The binder covered a largely hydrophobic surface of a DinI-like family protein from Proteus, formed by helices, strands and adjoining loops, with charged residues along its edge.

Target sequence: MIHIKLFFDKAIQKNTHPDMFNALKKEVKKKLSPSYSELEVSALWGSQTKLIIDGLKKNEKKDKITDALEEIWSDTSWMPEVESSNSDELEYFDK

Starting binder, an 89-residue minibinder: SNLKYYFYYAFFLLLLQEKSKGKKIPDQPSEREFQQILRQYEEMLKKGEGVNEDDEDGYVPVRIRRGGKYETYEFPKRLLKIALKQLQQ

Backbone model:
Amino acid sequence: MIHIKLFFDKAIQKNTHPDMFNALKKEVKKKLSPSYSELEVSALWGSQTKLIIDGLKKNEKKDKITDALEEIWSDTSWMPEVESSNSDELEYFDK
Amino acid sequence: SNLKYYFYYAFFLLLLQEKSKGKKIPDQPSEREFQQILRQYEEMLKKGEGVNEDDEDGYVPVRIRRGGKYETYEFPKRLLKIALKQLQQ
């Protein structure tokens, strides 16, 4: 089983659409399900941004996975639309 | 709020870890740094452009103040276009 773990720095969590991780996971599964019969995708907040790919066989390279992620990055149509007006982002800084 | 460009940049950084390129790419900019970068890009566009708007895969030079001085970095143009569209709605 392939498990793709996408960690994103939690510092941007308040600036990220609440549905973004579900949309990202769906798009990754859509692109890669034809290639992998058993695939899990996780999108998680963490202390730093990183990609971890577990479950690759000895003769498998991650290039197919990273190429799919680059395609997803290149096309923003899957991302939830941001509704802009957001009064809690008017707190710039106190000092 | 500029939710798309923060995440889009983080996703770009995630991908960059797999493909080192020798470009001077900044770590995740703060909100203030993003605003300064966007203003720089807007000024470039207004000046009749060393910037090719049709090349969405390119980079533009941006100056970011870090450690008390300005340093020049290369910043993905696609993210700037996304962020400007959000601000101009």

The binder's first helix supplied most of the starting interface. All structures and outcomes here were computed rather than measured. Each step mutated the parent, meaning the best design up to that point.

## Step 1: R78K

Binder Arg78, in the third helix, grazed target Trp73 and Ser74. R78K was predicted to be binding-neutral, and the parent stayed. Lysine kept the charge and brushed only Ser74, so little seemed to be at stake in this parent.

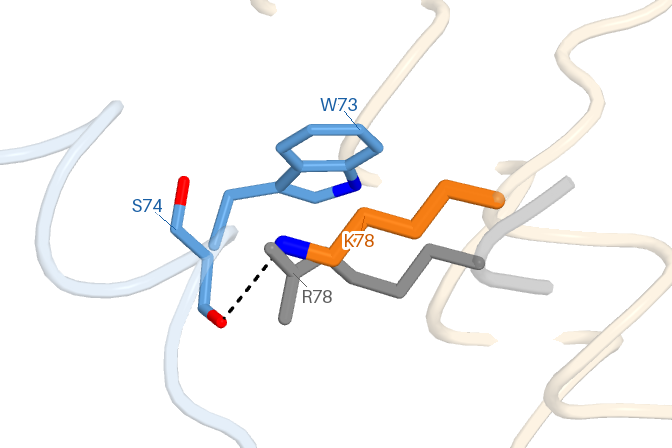
R78K beside target Trp73 and Ser74, with the old side chain gray, the new one orange and target residues blue. Dashes in these pictures mark polar contacts in a single prediction; only those that persist from model to model count as bonds in the text.

## Step 2: Y5F and Y8F

In the first helix, binder Tyr5 had no steady contact, while Tyr8 lay against target Trp73, Thr76 and Met79 and hydrogen-bonded to Trp73. With both mutations, predicted association was favored, giving a new parent.

Binder Phe8 lost the side-chain hydrogen bond and the Met79 contact but kept its backbone bond to Trp73. Binder Arg78 gained a salt bridge to target Glu70. Shedding a hydroxyl may have suited this nonpolar patch, although neither mutation was tested alone.

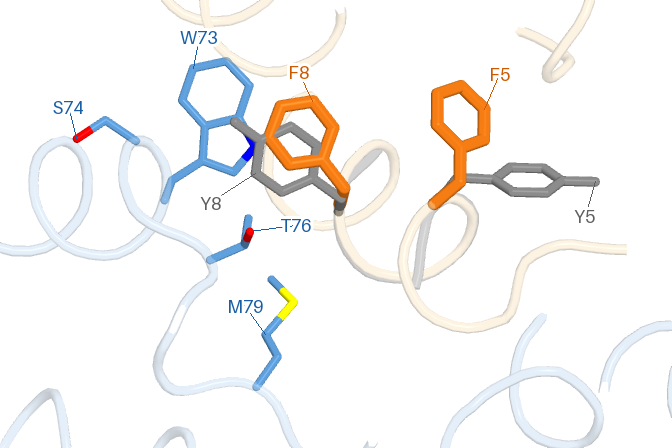
Y8F and Y5F, with target Trp73, Ser74, Thr76 and Met79.

## Step 3: F7Y and L79F

Binder Phe7 nestled among target Phe8, Met20, Phe21 and Leu24, and third-helix Leu79 met target Glu70 and Trp73. The computed outcome was negative for binding, and the pair was dropped.

Binder Phe79 kept the same partners, but Tyr7 traded target Phe8, Phe21 and Leu24 for Trp78 and Met79. The hydrophobic pocket may have resisted a hydroxyl, though L79F could share the blame.

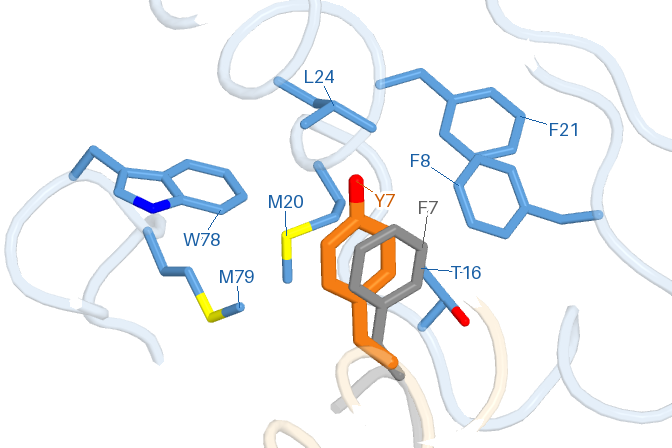
F7Y among target Phe8, Met20, Phe21, Leu24, Trp78 and Met79.

## Step 4: L13N

Binder Leu13, in the first helix, only skimmed target Thr49. L13N was predicted to favor complex formation strongly and was carried forward.

Asparagine made equally little contact. Elsewhere, binder Leu3 reached target His17, binder Ala10 reached target Ile12, and binder Lys4 hydrogen-bonded to the backbone of target Thr76. The benefit may have come indirectly, from a reseated helix.

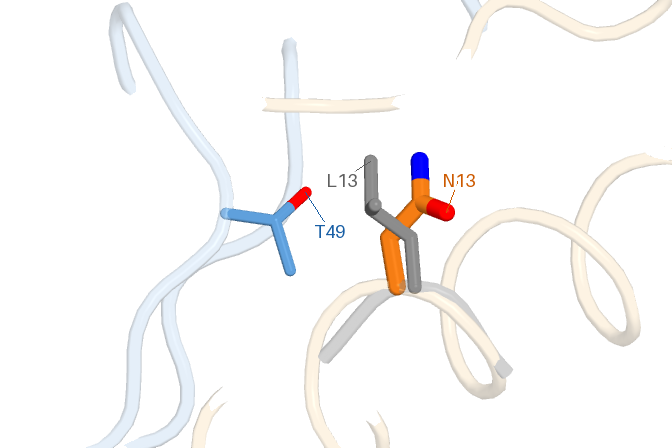
L13N near target Thr49.

## Step 5: L3K

Near the start of the first helix, binder Leu3 touched target Asn15, Thr16, His17 and Val82. Calculations indicated that L3K disfavored the complex, so leucine stayed. Lysine kept only Asn15 and added target Glu83, apparently a poor exchange for leucine's nonpolar fit.

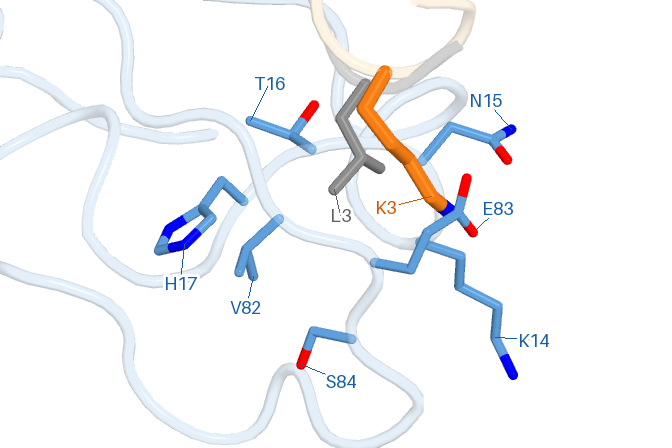
L3K with target Asn15, Thr16, His17, Val82 and Glu83.

## Step 6: K19L

Binder Lys19 formed salt bridges with target Asp67 and Glu70 and rested against Thr66. The K19L variant was expected to bind less strongly and was set aside. Leucine merely grazed Thr66 and Glu70, and losing the charge opposite this acidic edge was the likely cost.

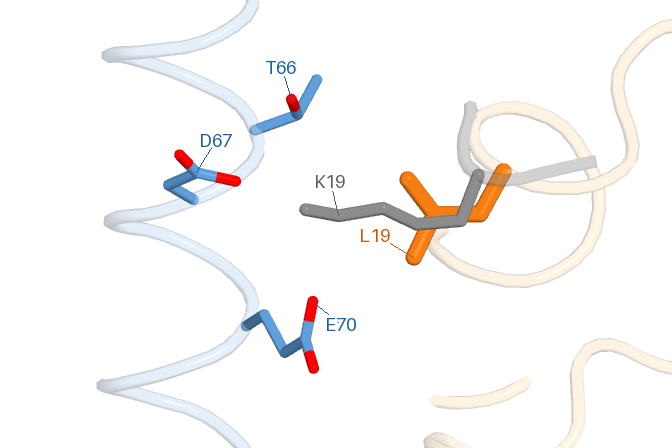
K19L facing target Thr66, Asp67 and Glu70.

## Step 7: L45K

Binder Leu45, in the second helix, had no lasting target contact. L45K was modelled as binding-neutral and was not kept. Lysine also stayed clear of the target, consistent with the flat result.

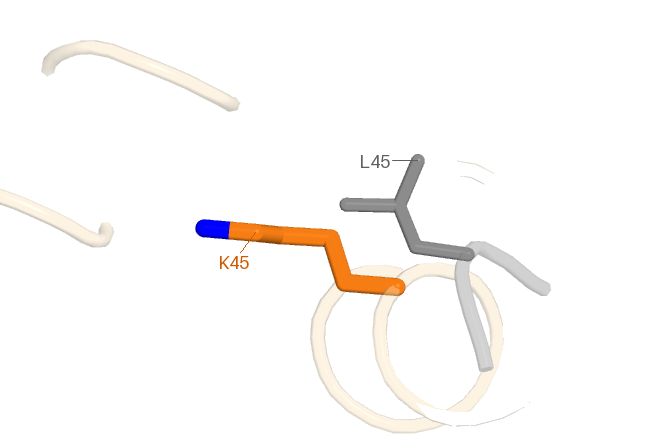
L45K, with no target residue close enough to draw.

## Step 8: F7Y and R78N

Binder Phe7 filled its pocket, by then also touching target Thr16, Trp78 and Met79, and binder Arg78 paired with target Glu70. Predicted association was heavily disfavored, and the parent stood.

Binder Tyr7 again left target Phe8, Phe21 and Leu24, while Asn78 offered a hydrogen bond in place of the salt bridge. Either loss could have mattered.

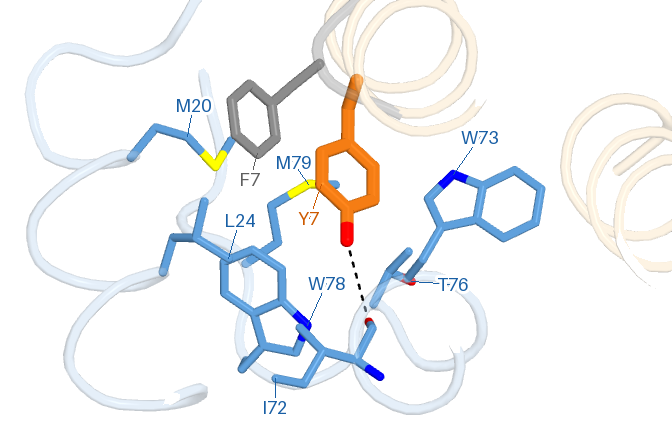
F7Y with target Met20, Leu24, Trp73, Trp78 and Met79.

## Step 9: F8Y and L14K

Binder Phe8 sat against target Trp73 and Thr76, and binder Leu14 against target Leu6, Phe8, Thr49, Lys50 and Leu51. The computed outcome was sharply negative, and both mutations were discarded.

The variant could not be placed reliably on the target. Tyrosine at binder position 8 had been compatible with the starting complex, so a charge in Leu14's hydrophobic site was the likelier, though unproven, cause.

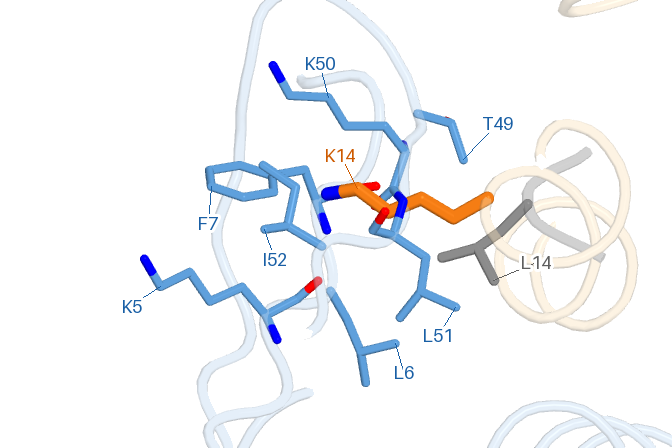
L14K laid onto the parent's pose, near target Leu6, Thr49, Lys50 and Leu51.

## Step 10: F8L

Binder Phe8 contacted target Trp73 and Thr76. F8L was predicted to disfavor complex formation and was not adopted.

Leucine held Trp73 but lost Thr76, and binder Lys4 lost its links to target Thr76, Met79 and Glu81. The larger aromatic ring probably helped seat this end of the helix.

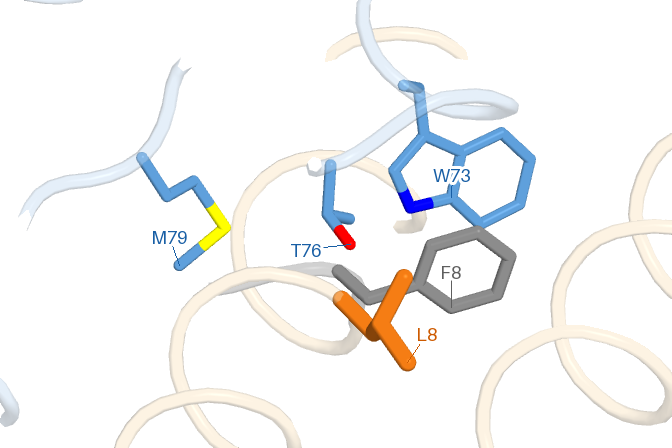
F8L beside target Trp73, Thr76 and Met79.

## Step 11: L15F and Q28H

Binder Leu15 fitted against target Leu69, Glu70 and Trp73, while Gln28, in a binder loop, hydrogen-bonded to the backbone of target Thr49. Calculations indicated that the pair greatly disfavored the complex, so the parent remained.

Binder Phe15 kept the same neighbors, but His28 lost the hydrogen bond, and binder Phe8 lost its backbone bond to Trp73. Crowding by the new ring, the lost loop bond, or both may have been responsible.

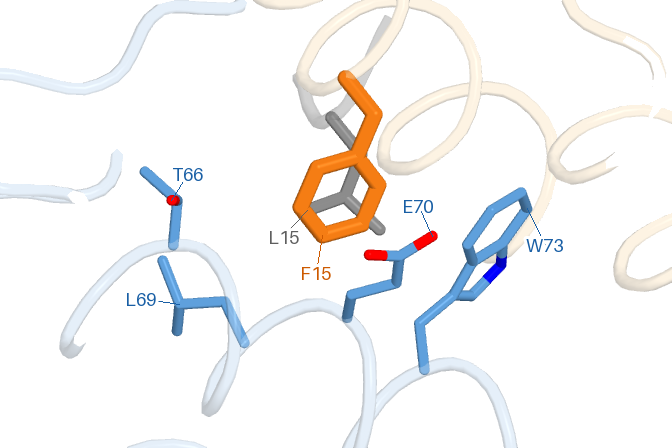
L15F against target Thr66, Leu69, Glu70 and Trp73.

## Step 12: F12A and E18S

Binder Phe12 touched target Trp73, and binder Glu18 lay along target Leu51 and Thr66, forming a salt bridge with Lys62. The variant was expected to bind less strongly and was dropped.

Alanine still reached Trp73, but serine hardly met its three neighbors. The lost salt bridge and the smaller side chains were both plausible causes.

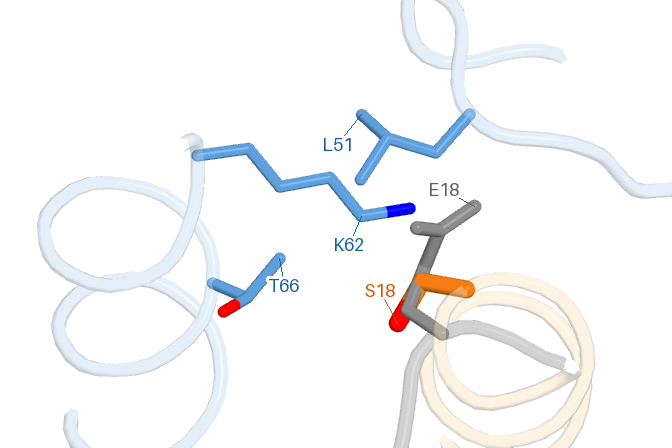
E18S near target Leu51, Lys62 and Thr66.

## Step 13: S1Y and R78N

Binder Ser1 made no steady contact, whereas Arg78 formed its salt bridge with target Glu70. Together the mutations were predicted to hinder binding severely, and neither was kept.

Binder Tyr1 found no partner, and Asn78 again managed only a hydrogen bond. Alongside step 8, this suggested that the positive charge mattered, although R78N was never isolated.

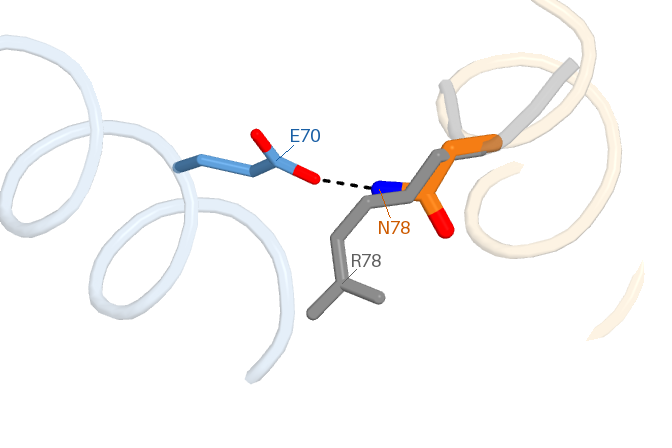
R78N opposite target Glu70.

## Step 14: L3W and L79R

Binder Leu3 touched target Asn15, Thr16, His17 and Val82, and binder Leu79 met target Glu70 and Trp73. Modelled association fell far below that of the parent, which was retained.

Tryptophan added target Met20, Met79 and Pro80, and arginine formed a salt bridge with Glu70. However, binder Phe7 lost target Phe21, and binder Lys4 lost its bond to target Thr76. The new contacts may have come at the price of displacing the helix.

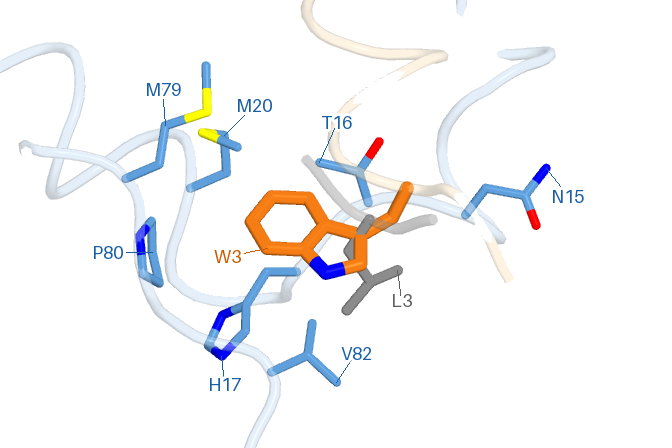
L3W among target Asn15, His17, Met20, Met79, Pro80 and Val82.

## Step 15: S20A and E42D

Neither binder Ser20, in the first helix, nor Glu42, in the second, steadily touched the target. The computed outcome was positive for binding, and this variant became the parent.

Neither replacement engaged the target, so contacts did not explain the gain. Alanine's preference for helices was one untested possibility.

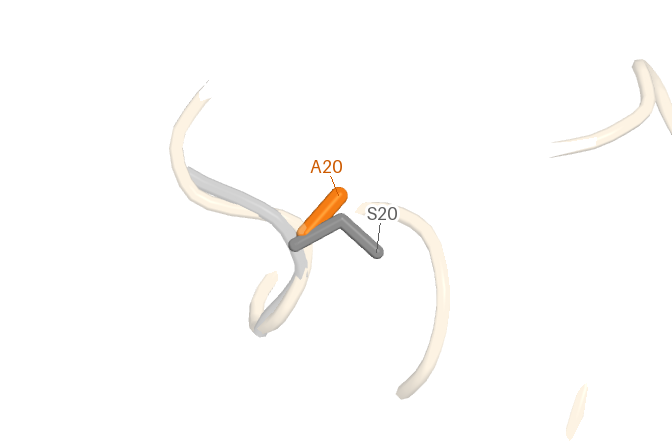
S20A, with no target residue close enough to draw.

## Step 16: L3K and P29I

Binder Leu3 rested against target Asn15 and His17, and Pro29, in a binder loop, had no steady contact. The pair was predicted to disfavor complex formation strongly and was rejected.

No dependable bound arrangement emerged. L3K had already been unfavorable alone, and removing proline may also have loosened the loop.

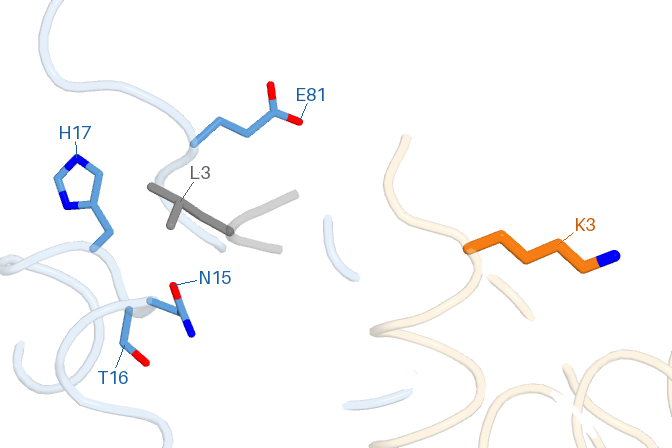
L3K laid onto the parent's pose, near target Asn15, Thr16, His17 and Glu81.

## The resulting design

The best design came from step 15 and carried Y5F, Y8F, L13N, S20A and E42D. Its interface was modelled confidently, and its predicted binding was far better than at the start.

Final binder: SNLKFYFFYAFFNLLLQEKAKGKKIPDQPSEREFQQILRQYDEMLKKGEGVNEDDEDGYVPVRIRRGGKYETYEFPKRLLKIALKQLQQ

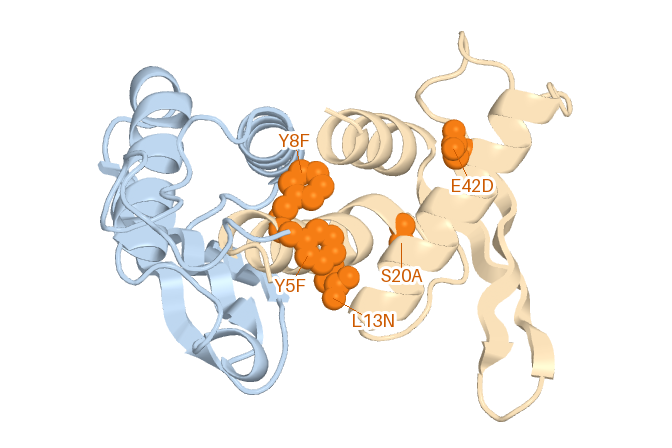
The final complex, with the target pale blue, the binder pale orange and side chains that differ from the start as orange spheres.

## What the target wants

The predictions favored a helix with a hydrophobic face. Binder Phe7 and Phe11 covered the pocket around target Phe8 and Leu24, Leu14 met the target's strands, and Phe8, Phe12 and Leu15 surrounded target Trp73. Single mutations supported leucine over lysine at binder position 3, phenylalanine over leucine at 8, and asparagine over leucine at the peripheral position 13. Phe11 was never varied.

At the edges, the predictions favored complementary charges: binder Lys19 opposite target Asp67 and Glu70 and, less directly tested, Arg78 opposite Glu70 and Glu18 opposite Lys62. Binder Lys4 also paired with target Glu81, while binder Gln17 and Gln28 hydrogen-bonded to the backbone of target Thr49.

The calculations argued against removing the charge at binder position 19 or adding one at 3. On evidence from paired mutations only, they also discouraged a hydroxyl at 7, a charge at 14, bulkier rings at 3 or 15, and short neutral side chains at 18 or 78.